The target is a bacterial cobalamin-binding protein.

Target sequence: MSLNKQELFDKLAASIVDMDEDLTIELSNKVIAEGVDAYEAIVNGLTVGMNQAGKLFDEEEYFVPELLMCSDAMYAGLNLLKPHIKVNSHETKRKAVIGVIEGDTHDIGKNLVKIMLETGGYDVIDLGRDIAPDTFVERAKEENAEFIFISTLMTTTMEGMSEVVEILKEQKIREDYKVLIGGGPVSQSYADKIGADGYAENAAEAVKLANNIAAAYGNEL

Starting minibinder: SLVEDMIRELRQTIAKYEDEKIREMARFILGILEEVDANDELTEAEKRLYVMAIGSLLVQFISN

Structure prediction before any mutation:
Amino acid sequence: MSLNKQELFDKLAASIVDMDEDLTIELSNKVIAEGVDAYEAIVNGLTVGMNQAGKLFDEEEYFVPELLMCSDAMYAGLNLLKPHIKVNSHETKRKAVIGVIEGDTHDIGKNLVKIMLETGGYDVIDLGRDIAPDTFVERAKEENAEFIFISTLMTTTMEGMSEVVEILKEQKIREDYKVLIGGGPVSQSYADKIGADGYAENAAEAVKLANNIAAAYGNEL
Amino acid sequence: SLVEDMIRELRQTIAKYEDEKIREMARFILGILEEVDANDELTEAEKRLYVMAIGSLLVQFISN
């Protein structure tokens, strides 16, 4: 009996954490053989496993040698999965604008979200960093982008995220856009407080959240 | 390239951290990014897959 998709991803992540290259290869081949989506296996399996290894490093259970062995397993899985990433240039792509809020120039997290969204099939308009709240709204309108991703690493700049939501409300177009926020000082409770559509702890969760919202929003227009 | 931009920003960010454990993780991530970026056998799309696979380490690290 085949594993269901989520069990396969959980085992794949565990194989990374366990530094088990042979098992990672076996599970990656199972992903391919069972027709499971390779992109999802990378995001929900390999990436999750590396994140778990990173937490063990933070907890001083793992050290650099263990991280190297985890990454060796990750490379083995990725080498098998990458030829199976589906490329469909004829599909209608969902559009997103992404940027770092005004006053903040830390853009590594934003760039990672961009990479993951683009790999996941989104058409991403990168505004850059130190972006005024009204620029997010105006660019989303110009590009017909239904998603607005806002990032910051500073508590002093978080208020600008709220301003984006307020501008959308003031223009009476709030319901036309999905506002997703992230970054170190940001939280789900802050997303709820400002009326954002969601919070993502990391880039993988950002893509998952956007996909879930897109599914619930439907495929009209 | 986006990967080159991430390498540059991470190098500058590492110099600012006081915690040696954090710098050690950052050097680990940087080593991976540099190896991937230097691999001429990978397309840009393929390089992004490797960055994606380690990316949650990078974001979780810098959010401190």

Every structure and every verdict on binding here comes from computation, not from experiment.

What happens when V51F puts an aromatic ring in the binder's third helix?

Prediction: The variant is inferior by the score. V51 rests against target I115, which phenylalanine only grazes, and binder R48 loses its own contact there. The ring probably fits poorly, and the starting design remains the parent.

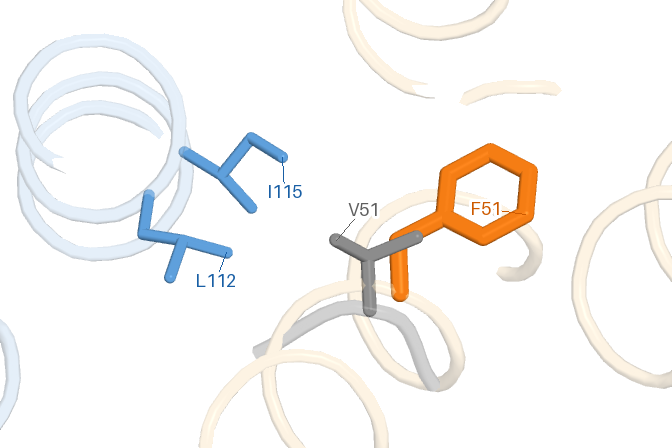
V51F near target L112 and I115, with the old side chain gray, the new one orange and target residues blue. Dashes in these pictures mark polar contacts in a single prediction; only those that persist from model to model count as bonds in the text.

How does the binder fare with F28W in helix 2 and M52F in helix 3?

Prediction: A large predicted loss. In the parent, F28 lies against target L67 and L68, while M52 nestles among target Y39, I42, V43, M116 and T119. The variant cannot be placed reliably, so crowding by either larger side chain is only a guess.

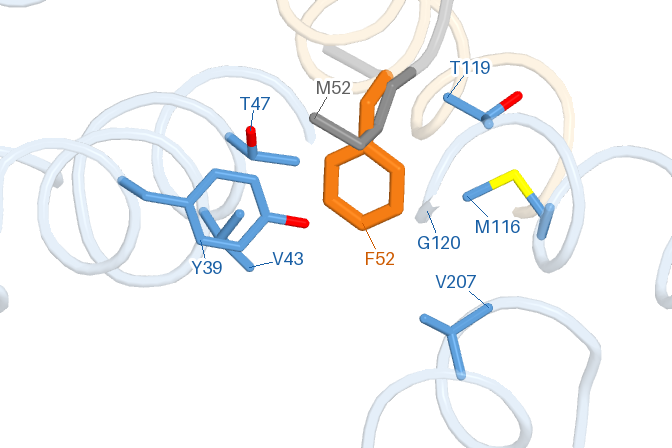
M52F with target Y39, V43, T47, M116 and T119.

What about E9D in helix 1, together with M52Q and Q60N in helix 3?

Prediction: This step is expected to reduce affinity sharply. Q52 hydrogen-bonds to target Y39 but gives up methionine's packing. The binder shifts, D9 pairs with target K114 instead of R129, and N60 hydrogen-bonds to target N51. Lost nonpolar burial is a plausible cause, though no replacement is tested alone.

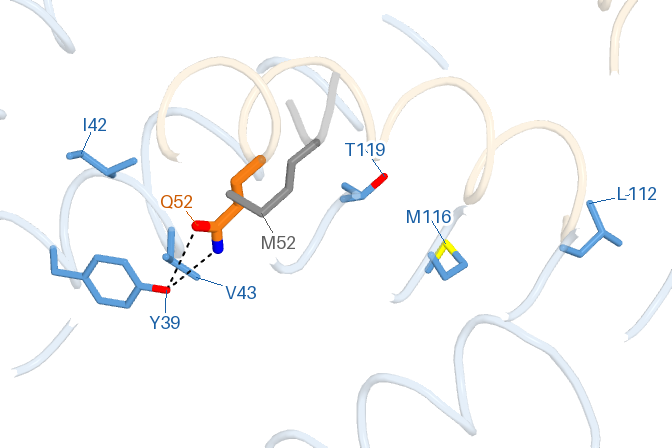
M52Q with target Y39, I42, V43, M116 and T119.

Does N64F, at the binder's C-terminus, make a difference?

Prediction: A large predicted gain. Asparagine has no lasting partner, whereas phenylalanine settles among target V113, F149, I150, S151, I181, G182, A200 and N202. Its backbone hydrogen-bonds to target K110, S151 and E201, and the binder shifts. Burying the ring in this largely nonpolar pocket likely anchors the tail. The variant becomes the parent.

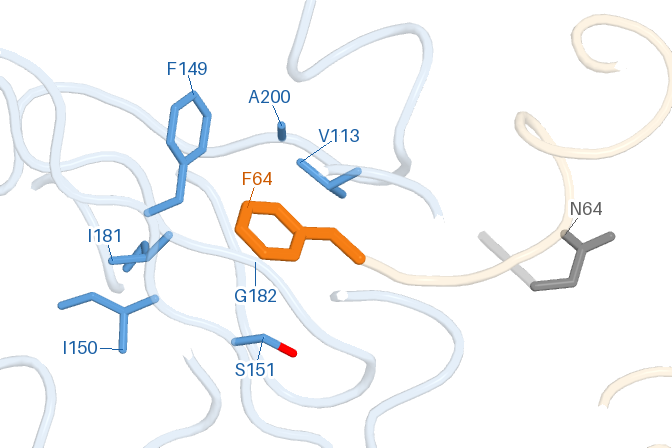
N64F with target V113, F149, I150 and I181, the old binder laid onto the new pose.

What follows from T13Y in helix 1, A53Q in helix 3 and F64L in the tail?

Prediction: The result is far inferior by the score. In the parent, T13 skims target I108, A53 meets target M74, and F64 fills its pocket. Leucine may fill that space less well, but with three replacements and no trustworthy pose, the cause stays open.

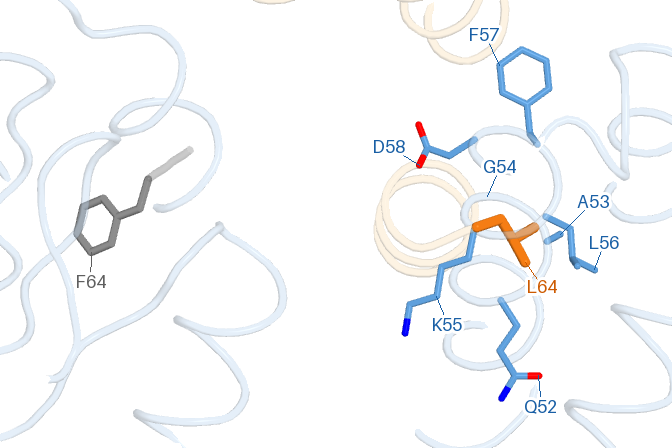
F64L laid onto the parent's pose, with target Q52 through D58.

And if E9L in helix 1 comes with I32Q in helix 2 and A53I in helix 3?

Prediction: The combination is expected to enhance affinity. L9 gives up a hydrogen bond to target N111 but extends its packing to target I108 and I115. Q32 hydrogen-bonds to target Y75, which isoleucine hardly reaches. I53 keeps target M74 and adds I42, T47, M50 and L78. Fuller nonpolar contact probably helps, and all three pass into the parent together.

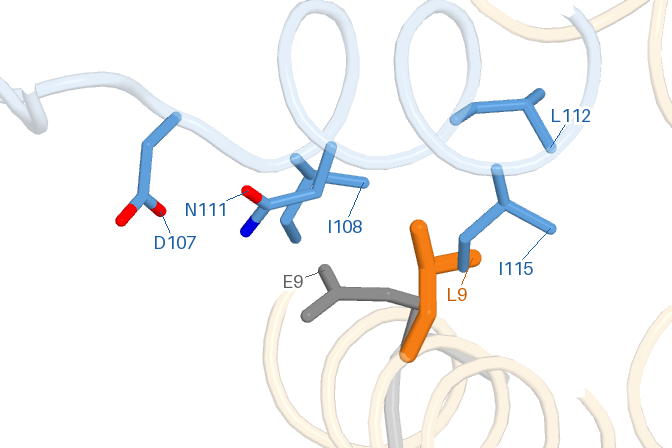
E9L with target I108, N111, L112 and I115.

How do two arginines fare, K21R in helix 2 and I53R in helix 3?

Prediction: A steep predicted loss. R21 lacks lysine's salt bridges to target D58 and E60. R53 leaves isoleucine's mostly nonpolar niche for target S71, D72 and Y75. Its new salt bridge to D72 apparently cannot repay what the pair gives up.

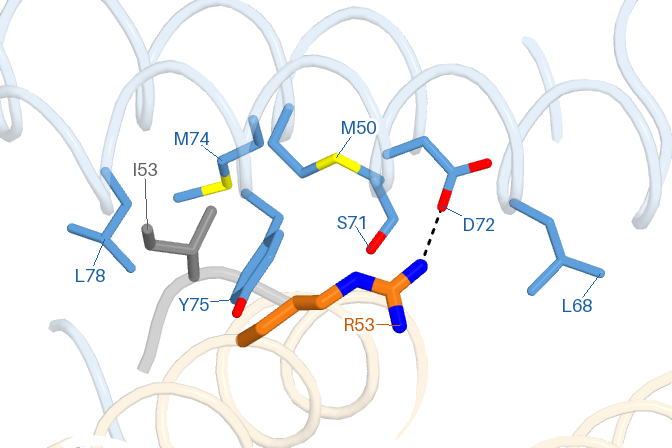
I53R with target M50, S71, D72, M74 and Y75.

What comes of T13V in helix 1, Y50F in helix 3 and S63P in the tail?

Prediction: The score is about level, so the parent stays. V13 remains at the fringe of target I108, and F50 keeps tyrosine's contacts with target Y75 and L78, suggesting the ring matters more than the hydroxyl. P63 drops a hydrogen bond to the backbone of target G184.

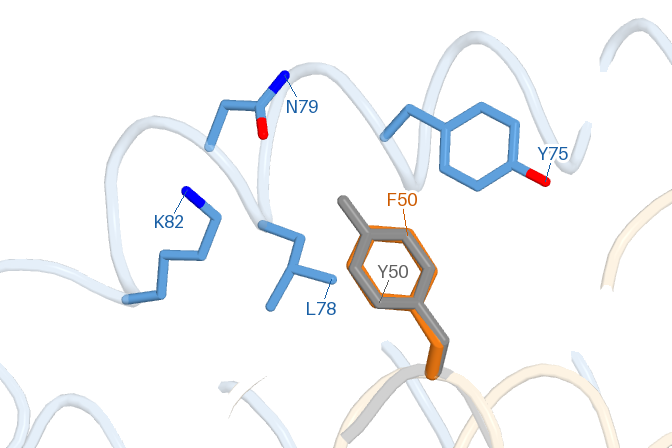
Y50F with target Y75, L78, N79 and K82.

Do D37V in helix 2 and E46D in helix 3 move the score?

Prediction: Not appreciably, and neither is kept. Binder position 37 has no stable target contact either way. D46 stays against target K82 and forms a salt bridge with it, without evident benefit.

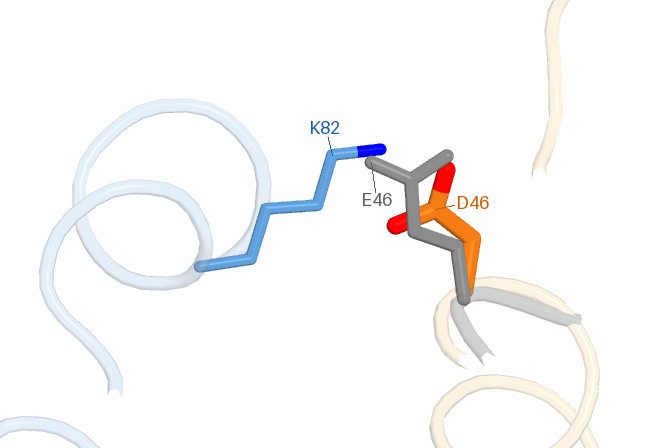
E46D beside target K82.

What does a negative charge in helix 1, from Q12E, do?

Prediction: Expected affinity is essentially unchanged. Glutamate touches target I108 as glutamine does, and its closeness to the like-charged target D107 seems tolerated. The parent keeps Q12.

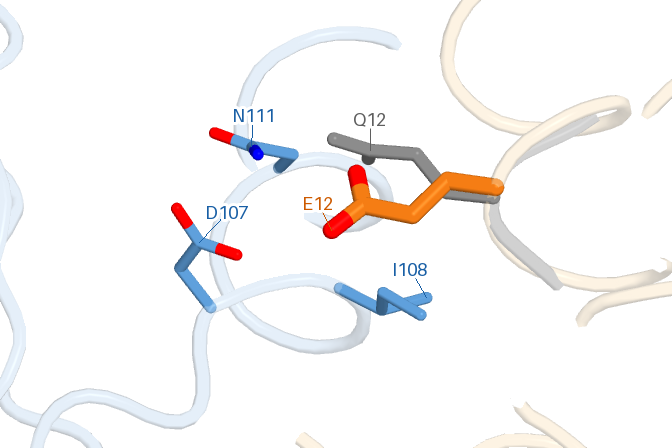
Q12E with target D107, I108 and N111.

What if K16E reverses a charge further along that helix?

Prediction: A near tie by the score, so K16 stays. Both side chains lean on target I108, presumably through their carbon stems, whatever the charge.

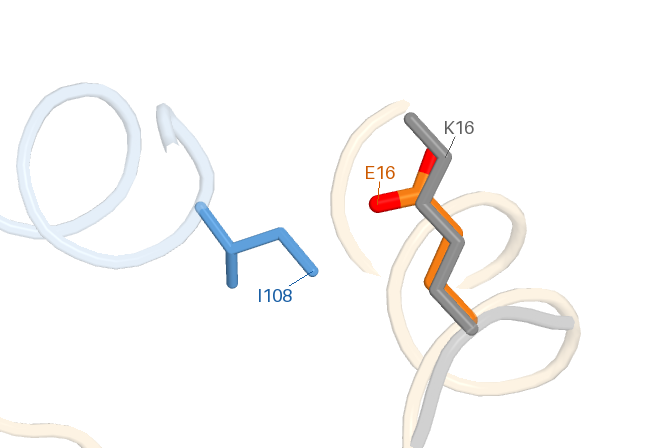
K16E beside target I108.

How about Y17Q in the loop after helix 1, with L57F in helix 3?

Prediction: The pair is expected to reduce affinity. Q17 loses tyrosine's contact with target I108, and binder K21 loses its salt bridge to target D58. F57 retains target M50 and A53 and adds L67, which seemingly does not compensate.

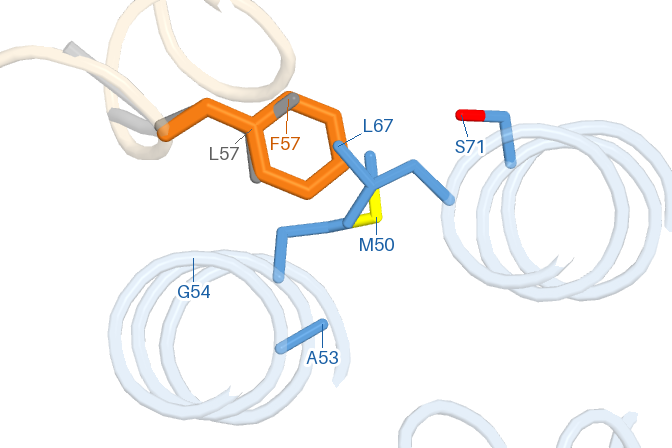
L57F with target M50, A53 and L67.

Does the charge reversal E24R in helix 2 matter?

Prediction: There is no clear predicted gain or loss, and E24 stays. Arginine lies against target F57 and V64 just as glutamate does, so this contact appears indifferent to charge.

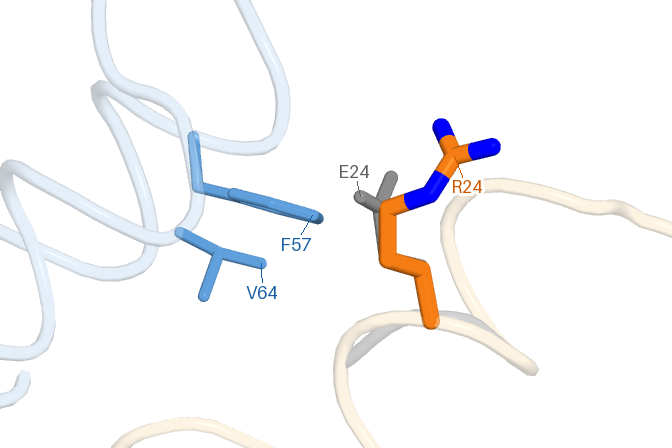
E24R with target F57 and V64.

What happens with I54F and V59S, both in helix 3?

Prediction: The variant is superior by the score. F54 keeps isoleucine's partners, target M74 and Y75. S59 trades valine's contacts with target M116 and A203 for hydrogen bonds to target N202 and the A204 backbone. Binder S56 and L57 also gain hydrogen bonds to target N51. These polar links may explain the result, but the replacements are not separated, and both join the parent.

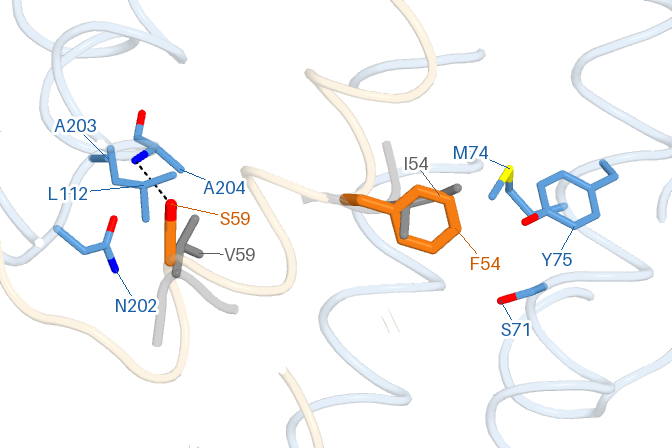
I54F and V59S with target M74, Y75, N202 and A204.

Where do E46D, R48N and S56N, all in helix 3, leave the design?

Prediction: Roughly even with the parent by the score, so none is kept. D46 still touches target K82 but here loses the salt bridge, and N48 largely withdraws from target T119. N56 swaps a hydrogen bond to target N51 for contact with target T47. The contacts do not explain why these losses cost so little.

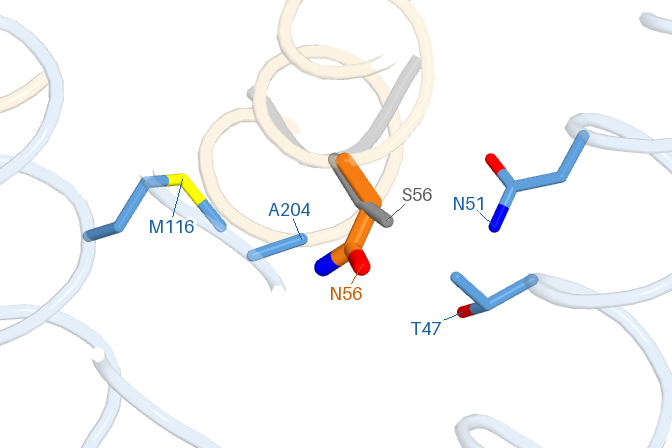
S56N with target T47, N51, M116 and A204.

What results from M25G in helix 2, with L49M and S59D in helix 3?

Prediction: A predicted loss. Glycine removes methionine's packing against target F57 and L67 and may loosen the helix. M49 holds target I85 but not Y39 or L78. D59 still hydrogen-bonds to the target backbone, at A203 and A204, so thinner packing is the likelier cause.

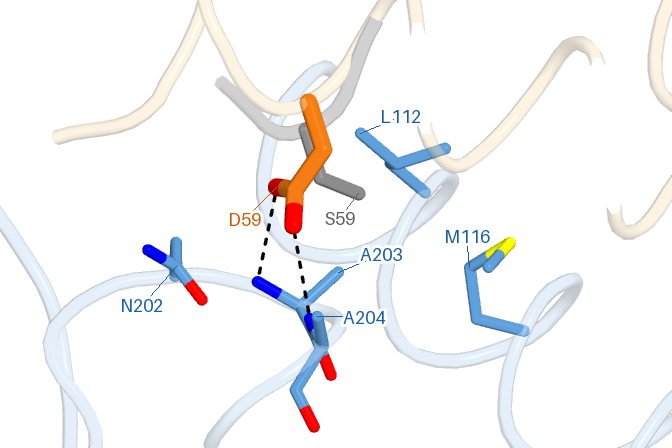
S59D with target L112, N202, A203 and A204.

The best design overall carries E9L, I32Q, A53I, I54F, V59S and N64F, and is far superior to the start by the score.

Its sequence: SLVEDMIRLLRQTIAKYEDEKIREMARFILGQLEEVDANDELTEAEKRLYVMIFGSLLSQFISF

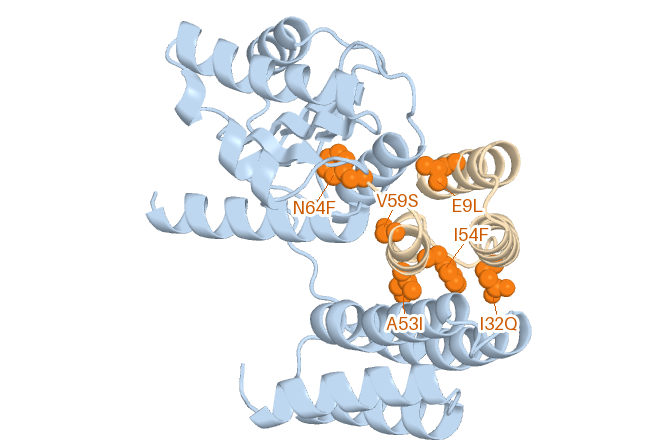
The whole final complex, target pale blue and binder pale orange, with side chains that differ from the start as orange spheres.

What, then, does this target want? The predictions most clearly favor phenylalanine at binder position 64, in the pocket around target F149 and I181, the only gain traced to a single replacement. They also favor a nonpolar face on helix 3, built from L49, M52, I53, F54 and a ring at 50, supported by L9, M25 and F28 on the other helices. Polar groups suit particular spots: binder K21 by target D58 and E60, binder Q32 by target Y75, and binder S59 by target N202 and A204. These preferences rest on grouped replacements and are less certain.

Charge changes at binder positions 12, 16 and 24 make little computed difference. The predictions disfavor phenylalanine at 51, along with combinations that put a ring or an amide at 52, put glutamine or arginine at 53, or shrink the side chains at 17, 25 or 64.